A binder for this site has to suit two kinds of chemistry at once. The target, a SET domain-containing protein-lysine N-methyltransferase from Alphaproteobacteria, presents aromatic rings mixed with acidic and basic side chains across several helices and loops. The rings offer greasy surface to cover, while charged groups are costly to bury without a partner.

Target sequence: MLTVSTYVAPSAIEGLGVFAGEFIERGRLLWSLNPKFDIFIYPGEIEGFPPHMQDFIARYSYPHLEMPGVVIVDCDNGRFMNHILTPNTDFRIFDTGYALVDIAQGDEITCNYHEFDPAFAGYFPNAQAAVSESRLHAGGS

The starting design, a 76-residue minibinder: REYYFAANGKEFILRTELSMKDLFRRRKILKQMKDIIEEYDPEEVLELELEQDEETGEFYLIVHTKSGTYTYKLER

Predicted complex (target, then binder):
Amino acid sequence: MLTVSTYVAPSAIEGLGVFAGEFIERGRLLWSLNPKFDIFIYPGEIEGFPPHMQDFIARYSYPHLEMPGVVIVDCDNGRFMNHILTPNTDFRIFDTGYALVDIAQGDEITCNYHEFDPAFAGYFPNAQAAVSESRLHAGGS
Amino acid sequence: REYYFAANGKEFILRTELSMKDLFRRRKILKQMKDIIEEYDPEEVLELELEQDEETGEFYLIVHTKSGTYTYKLER
């Protein structure tokens, strides 16, 4: 769960993003794993839910890196956090996230998904928006 | 949206309506995409599309090649 004030708004990176609702000093804890807000779903439990909730879990869950077959669904704004290779957070410790720099109120809070998911890093090693329309000079349209 | 997807020692343009957050949450889909692309000669592949059918929620990988277009239904 996010341990700082945030809001969700349109992002220059992609879609919706997470924005600082307050000033966040460098080194402040801004995310901590909490099973009351970051729900663990165990192997075999998914089939017991209504179909629309199975679809929700399929879309919004991510694997627990230490418990095979367990997936996590974040219930807060944290599920909207965007990826960038040079983020303003540090998520290298599994259950915590820290401000890597001072984050002004209204700045987008970003993370590097590579810090907690090496399989994803293999699929998208340079994962920012791969081709911006502003970089296509010929043949675009 | 356009991304670079890594497979077969190369990066391919991937077109999709899915966000990076959506893609991050779709590991089984990403693994199947990589496995499929690795069966191609990388010089034959022009670009990729990943679609999700709005009614069924099913995922389709579309591989555009010099010789034609090939569509694969992916398992969620």
């Amino acid at each position: 769960m996010l341990t700082v004030s945030t809001y969700v708004a349109p992002s220059a990176i992609e879609g919706l993003g997470v924005f600082a609702g307050e000033f966040i000093e460098r080194g402040r804890l801004l995310w901590s794993l909490n099973p009351k807000f970051d729900i663990f779903i165990y192997p075999g439990e998914i089939e017991g839910f209504p179909p629309h909730m199975q679809d929700f879990i399929a879309r919004y869950s991510y694997p627990h890196l230490e418990m095979p077959g367990v997936v996590i669904v974040d219930c807060d704004n944290g599920r909207f956090m965007n990826h960038i290779l040079t983020p303003n957070t540090d998520f290298r410790i599994f259950d915590t996230g820290y401000a890597l720099v001072d984050i002004a109120q209204g700045d987008e809070i970003t993370c590097n998904y590579h810090e907690f998911d090496p399989a994803f890093a293999g699929y998208f090693p340079n994962a920012q928006a791969a081709v911006s329309e502003s970089r296509l000079h010929a043949g675009g349209s | 949206r356009e991304y670079y997807f890594a497979a077969n020692g190369k990066e391919f343009i991937l077109r999709t309506e899915l966000s990076m957050k959506d893609l991050f949450r779709r590991r089984k889909i990403l693994k199947q995409m990589k496995d499929i692309i690795e069966e191609y000669d990388p010089e034959e592949v022009l670009e990729l599309e990943l679609e999700q059918d709005e009614e069924t929620g099913e995922f389709y990988l579309i591989v555009h090649t010099k010789s034609g277009t090939y569509t694969y239904k992916l398992e969620r």

Every structure and every effect on binding described here was computed, and none was measured. Each mutant was built from and compared with the reference, the best design up to that point.

The first mutant, F24R, was expected to make little difference to binding. In the binder's first helix, F24 had rested against the target's Y62, Y113, F116, D117 and F120. Arginine kept Y113 and F120 and formed a salt bridge with D117, which may have offset the lost aromatic contacts. The starting design remained the reference.

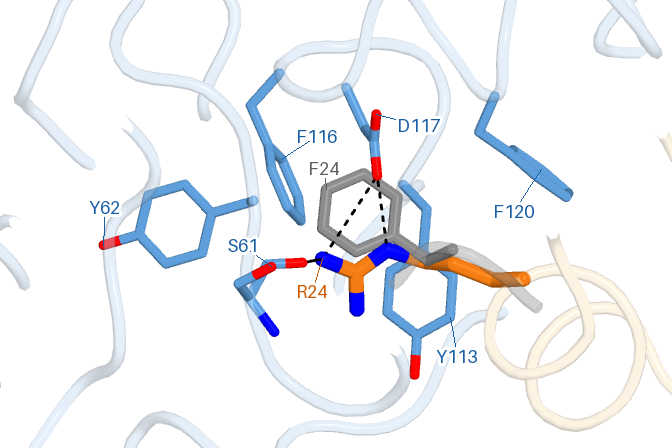
F24R near the target's Y62, Y113, F116, D117 and F120, with the old side chain gray, the new one orange and target residues blue. In every panel, a dashed line is a polar contact in that particular model; the text goes by what most predictions agree on, which may be fewer bonds.

Together, R25L and R27M were expected to hurt. R25, in the first helix, had lain against the target's R59 and Y60, while R27, in the second, made a salt bridge with its D117. The mutant could not be placed reliably. Methionine cannot form that bridge, though either change could have been responsible.

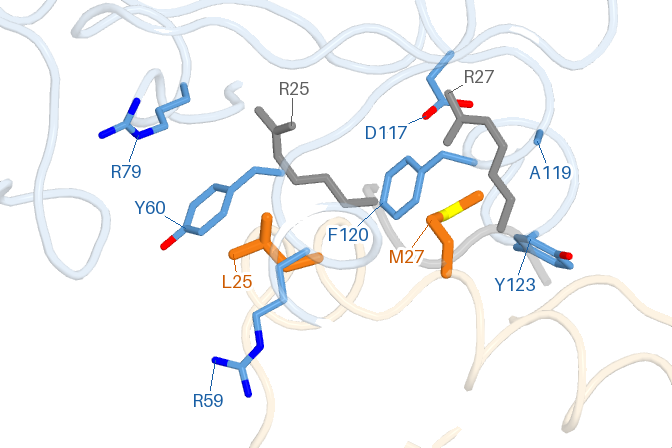
R25L and R27M with the target's R59, Y60 and D117.

E2K, a charge reversal in the first strand, was also predicted to hurt. E2 had only grazed the target's A130, and the lysine mutant had no dependable pose. So faint a contact does not explain the loss.

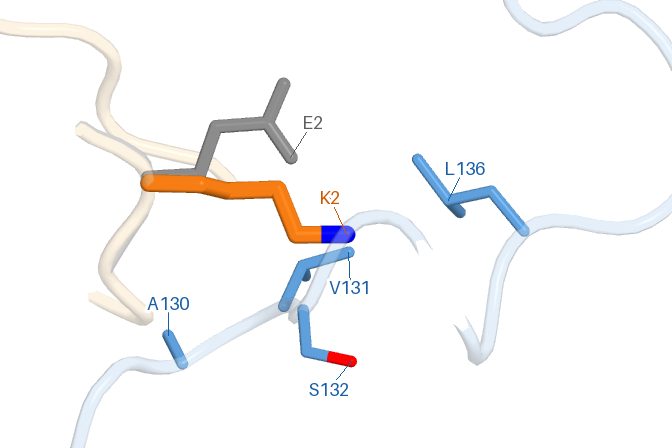
E2K laid onto the earlier design's pose, near the target's A130 and V131.

The prediction for L23M was that it would hurt. L23 had leaned from the first helix onto the target's F124, and with methionine the binding arrangement became uncertain. Both side chains are hydrophobic, so leucine's compact, branched shape may have mattered.

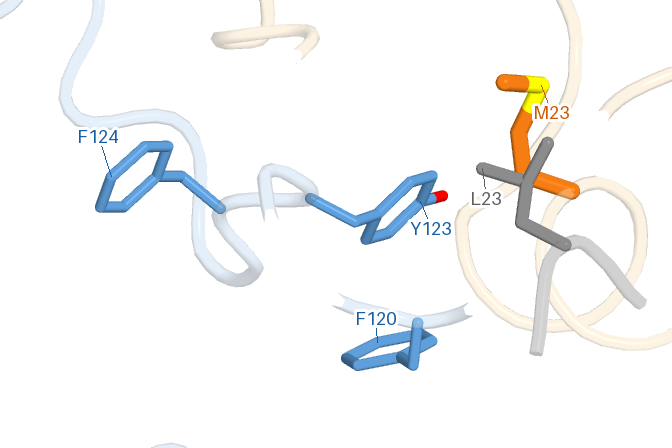
L23M beside the target's F120, Y123 and F124.

The next mutant combined Y4G with F24Y and was expected to help greatly. Y24 kept the contacts with the target's Y113, D117 and F120, gave up Y62 and F116, and added a hydrogen bond to D117. Tyrosine plausibly suited this spot by offering both a ring for the aromatics and a hydroxyl for the acid.

In the first strand, Y4 had brushed the target's Y123 and F124, and G4 came lightly against P125, N126 and A130 as well, perhaps because the strand could settle closer. Elsewhere, the binder's R27 gained a hydrogen bond to the backbone of target A58, and its M20 lost contact with A127. Neither change was tried alone, so the credit cannot be divided. Both were carried into the new reference.

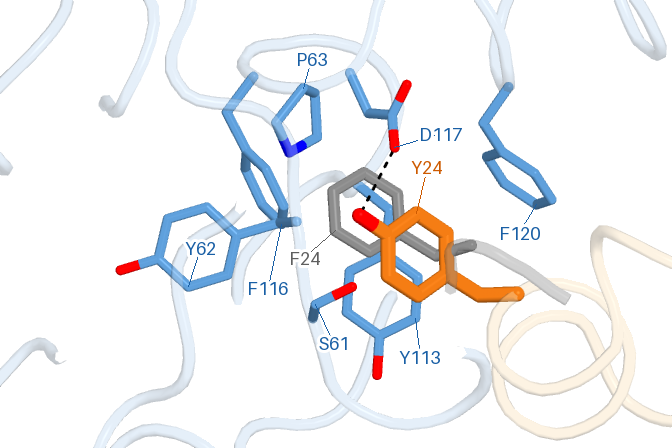
F24Y among the target's Y62, Y113, F116, D117 and F120.

K21I, in the first helix, was expected to help. Lysine had touched the target's E14 and Y113 and made hydrogen bonds to N82 and the L16 backbone. Isoleucine gave up those bonds but nestled against E14, N82, H83 and Y113, while the binder's R25 lost a hydrogen bond to the backbone of target R79. A compact hydrophobic group may have fitted better than a charge that had to shed water. The change joined the reference.

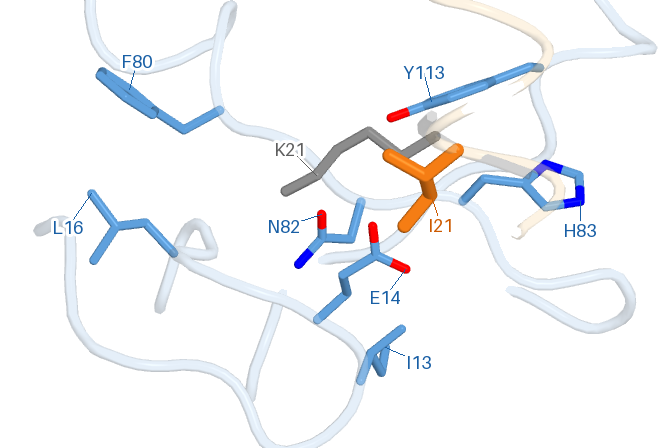
K21I with the target's E14, L16, N82, H83 and Y113.

F5M was predicted to hurt badly. From the first strand, F5 had met the target's Y123 and F124, and no reliable complex emerged with methionine. A flexible chain was probably a poor substitute for a flat ring against two aromatic neighbours.

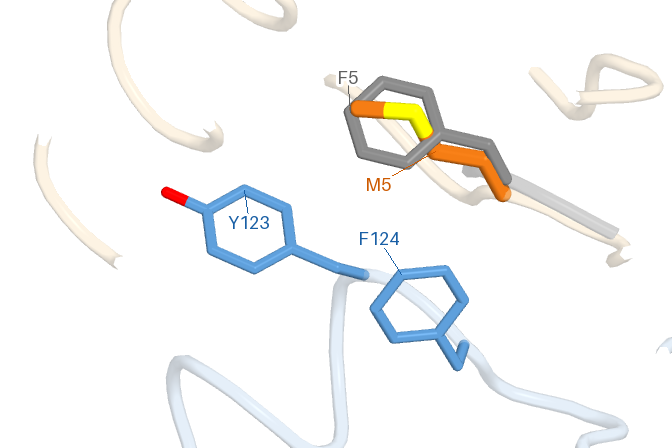
F5M laid onto the earlier design's pose, beside the target's Y123 and F124.

One residue along, A6Q was expected to hurt. Like alanine, glutamine made a backbone-to-backbone hydrogen bond with the target's Y123 and touched Y123 and P125. The unchanged contacts leave the result unexplained, though the larger polar side chain evidently added no new partner.

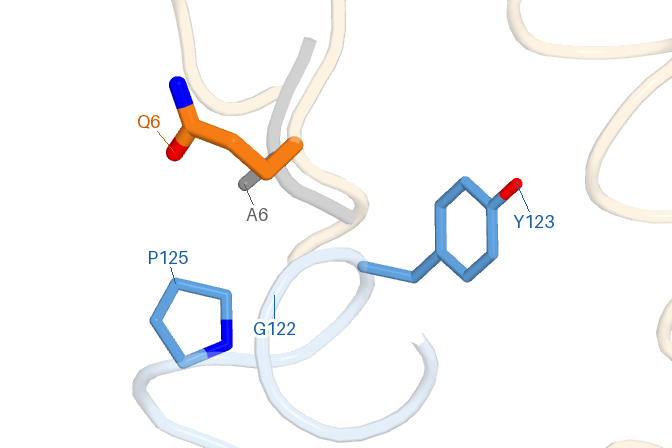
A6Q next to the target's G122, Y123 and P125.

With L14D, the modelled effect was to hurt severely. L14, in the second strand, had only skimmed the target's F124, and the aspartate mutant found no convincing placement. A charge may have been unwelcome near that ring, or may have disturbed the binder's own fold.

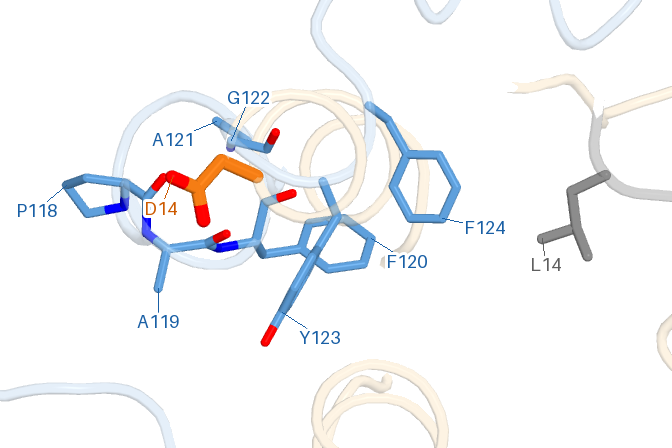
L14D laid onto the earlier design's pose, near the target's F120, Y123 and F124.

Pairing G4F with R27Y was expected to hurt a great deal. G4 had lightly touched the target's Y123, F124 and P125. R27 had bridged to D117, lain against F120 and hydrogen-bonded to the backbones of A58 and S61. The mutant's pose was unresolved, and either renewed bulk at position 4 or the loss of that arginine network could account for it.

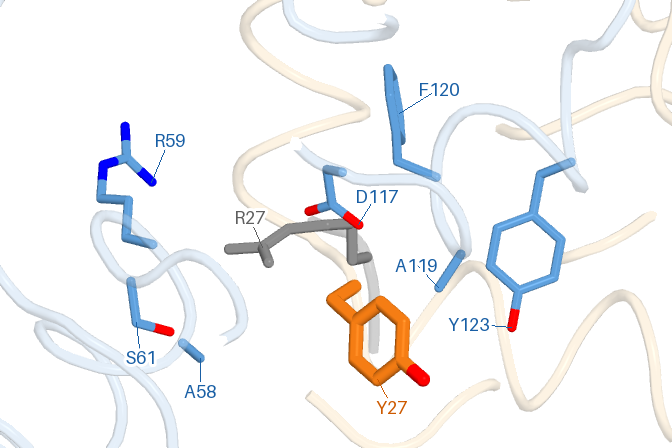
R27Y with the target's A58, S61, D117 and F120.

I13M with D22S was likewise predicted to hurt heavily. Position 13, in the second strand, had no lasting target contact with either side chain. In the first helix, serine replaced D22's like-charge encounter with the target's E14 by a hydrogen bond. That looked favorable locally, but the binder shifted and its R26 lost contact with target R59. Which change caused the shift was unclear.

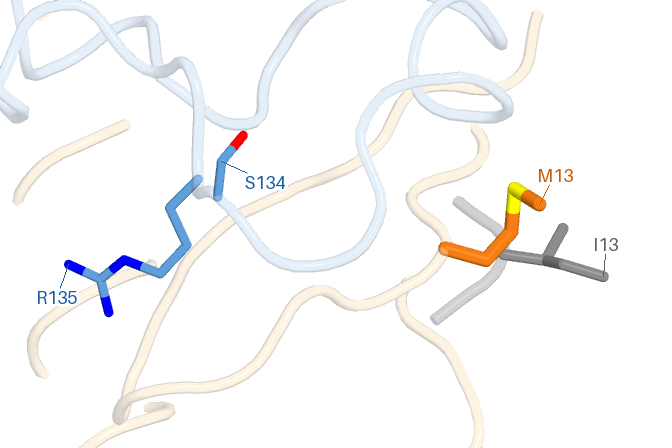
I13M near the target's S134 and R135.

A mutant carrying R25K and L30N was expected to hurt sharply. R25 had contacted the target's R59 and Y60, and L30, in the second helix, had covered F120, Y123 and F124. No trustworthy pose remained. A polar asparagine against three rings was a plausible cause, although the lysine could also have contributed.

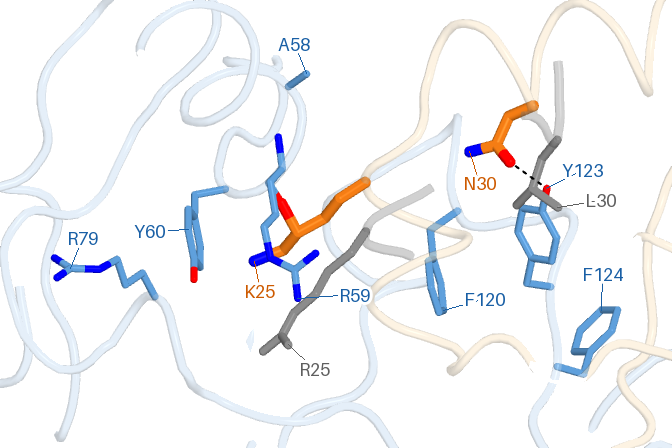
R25K and L30N with the target's R59, Y60, F120, Y123 and F124.

K10E and I21K together were predicted to hurt considerably. Position 10, in the second strand, stayed without a steady target partner. Back at position 21, lysine hydrogen-bonded to the target's N82 and the backbones of L16 and F80, but lacked isoleucine's contacts with H83 and Y113. A few contacts appeared elsewhere, while the binder's R27 lost its bonds to the backbones of target A58 and S61. This agreed with the earlier preference for isoleucine, though K10E may have added to the damage.

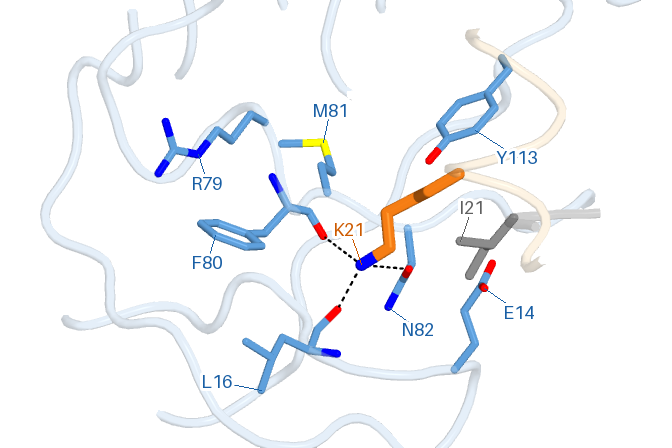
I21K among the target's E14, L16, F80, N82 and Y113.

E2W was expected to hurt markedly. In this reference, E2 made backbone-to-backbone hydrogen bonds with the target's A130 and V131, whereas the tryptophan mutant could not be positioned with confidence. Such bonds need no particular side chain, but since lysine had also fared poorly, glutamate's charge may have mattered.

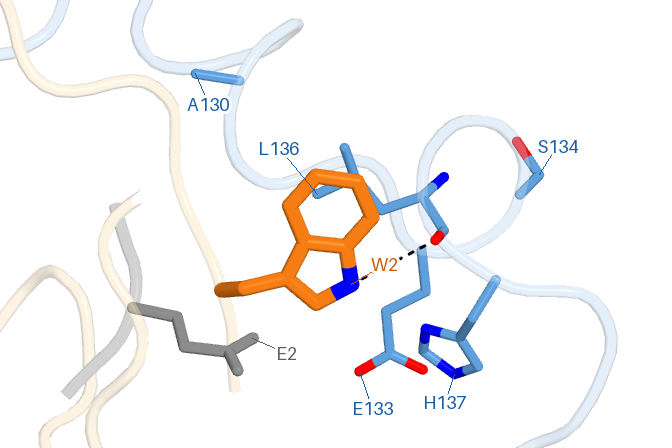
E2W near the target's A130, E133 and S134.

For L23F with R25F, the expectation was that they would hurt substantially. L23 had touched the target's F124, and R25 its R59 and Y60. With two new rings on the first helix, the pose was no longer well defined. A need for leucine's shape would fit both this result and L23M, but R25 was never changed alone, so its share remained unknown.

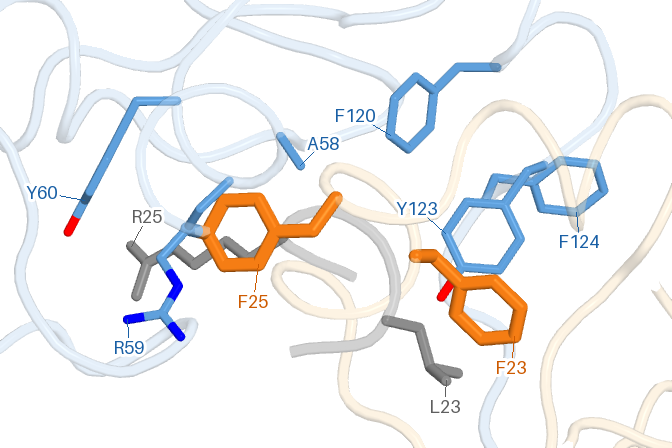
L23F and R25F beside the target's R59, Y60 and F124.

In the second strand, E11T was expected to hurt. Glutamate had made glancing contact with the target's P125 and N126, and threonine reached only P125. Shorter reach or lost charge might have been the cause, but these contacts were too light to settle it.

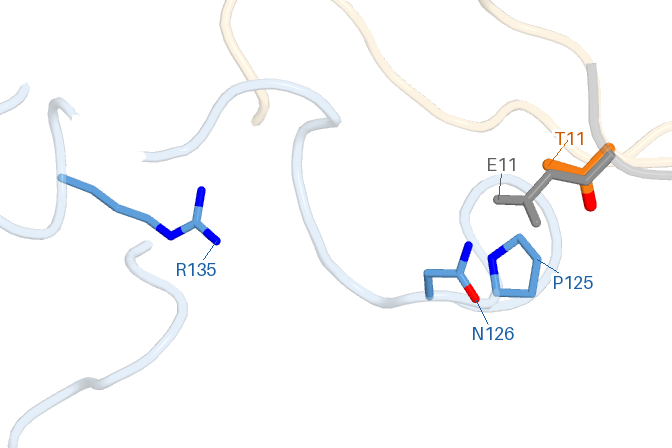
E11T with the target's P125, N126 and R135.

L48I was predicted to neither help nor hurt appreciably, and was not kept. This third-strand position made no persistent contact with the target before or after, and one branched hydrophobic residue presumably served about as well as the other.

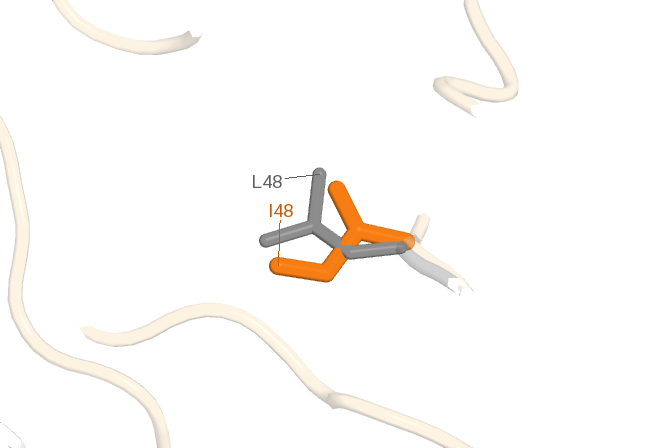
L48I, with no target residue close enough to be drawn.

The combination of K10H and M20K was expected to hurt greatly. K10 had no stable target contact, but M20, in the first helix, had sat against the target's H83, F120 and F124. The mutant yielded no credible pose. Burying a charge among those rings was the likelier problem, although the two changes were not separated.

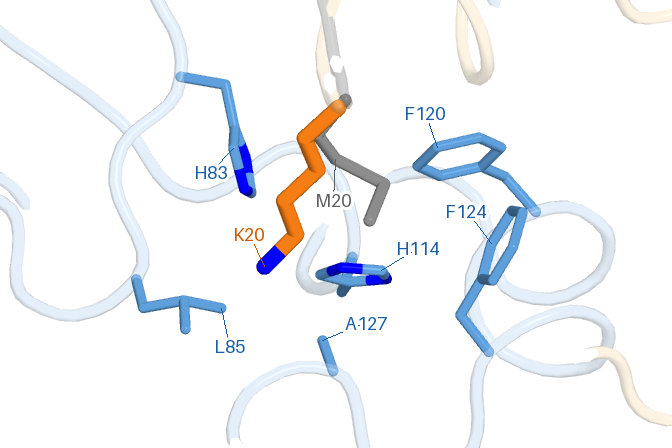
M20K laid onto the earlier design's pose, among the target's H83, F120 and F124.

The best design overall carried Y4G, K21I and F24Y. It had a confidently modelled interface and was predicted to bind far better than the start.

Final sequence: REYGFAANGKEFILRTELSMIDLYRRRKILKQMKDIIEEYDPEEVLELELEQDEETGEFYLIVHTKSGTYTYKLER

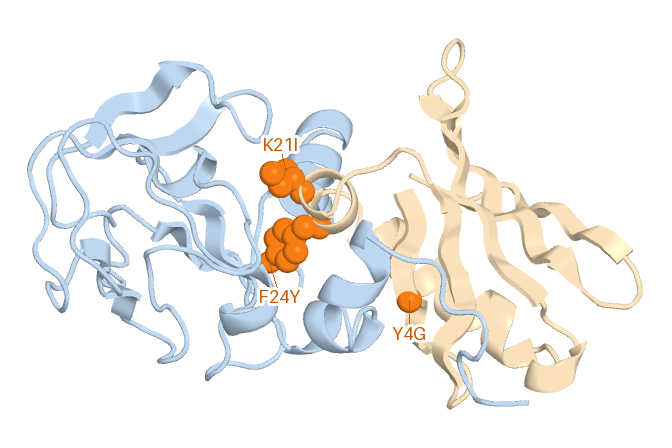
The final complex, with the target pale blue, the binder pale orange and side chains that differ from the start shown as orange spheres.

For this target, the predictions favored hydrophobic cover over its F120, Y123 and F124, supplied by the binder's Y3, F5, M20, L23 and L30. Shape appeared to count, with a ring preferred at position 5 and leucine at 23. Beside that patch, the binder's first strand made backbone hydrogen bonds through E2 and A6, and the best design had small residues at positions 4 and 6.

At the more polar part of the site, the favored arrangement had a tyrosine at binder position 24 and an arginine at 27 engaging the target's D117, a compact hydrophobic residue at 21 against its H83 and Y113, and an arginine at 25 along its R59 and Y60. The predictions argued against replacing the binder's E2 or E11, and against polar or charged side chains facing the aromatic patch, though the evidence at positions 20, 25, 27 and 30 came only from paired changes. They also cautioned against chasing hydrogen bonds for their own sake, since isoleucine at position 21 made fewer than lysine and was still expected to help.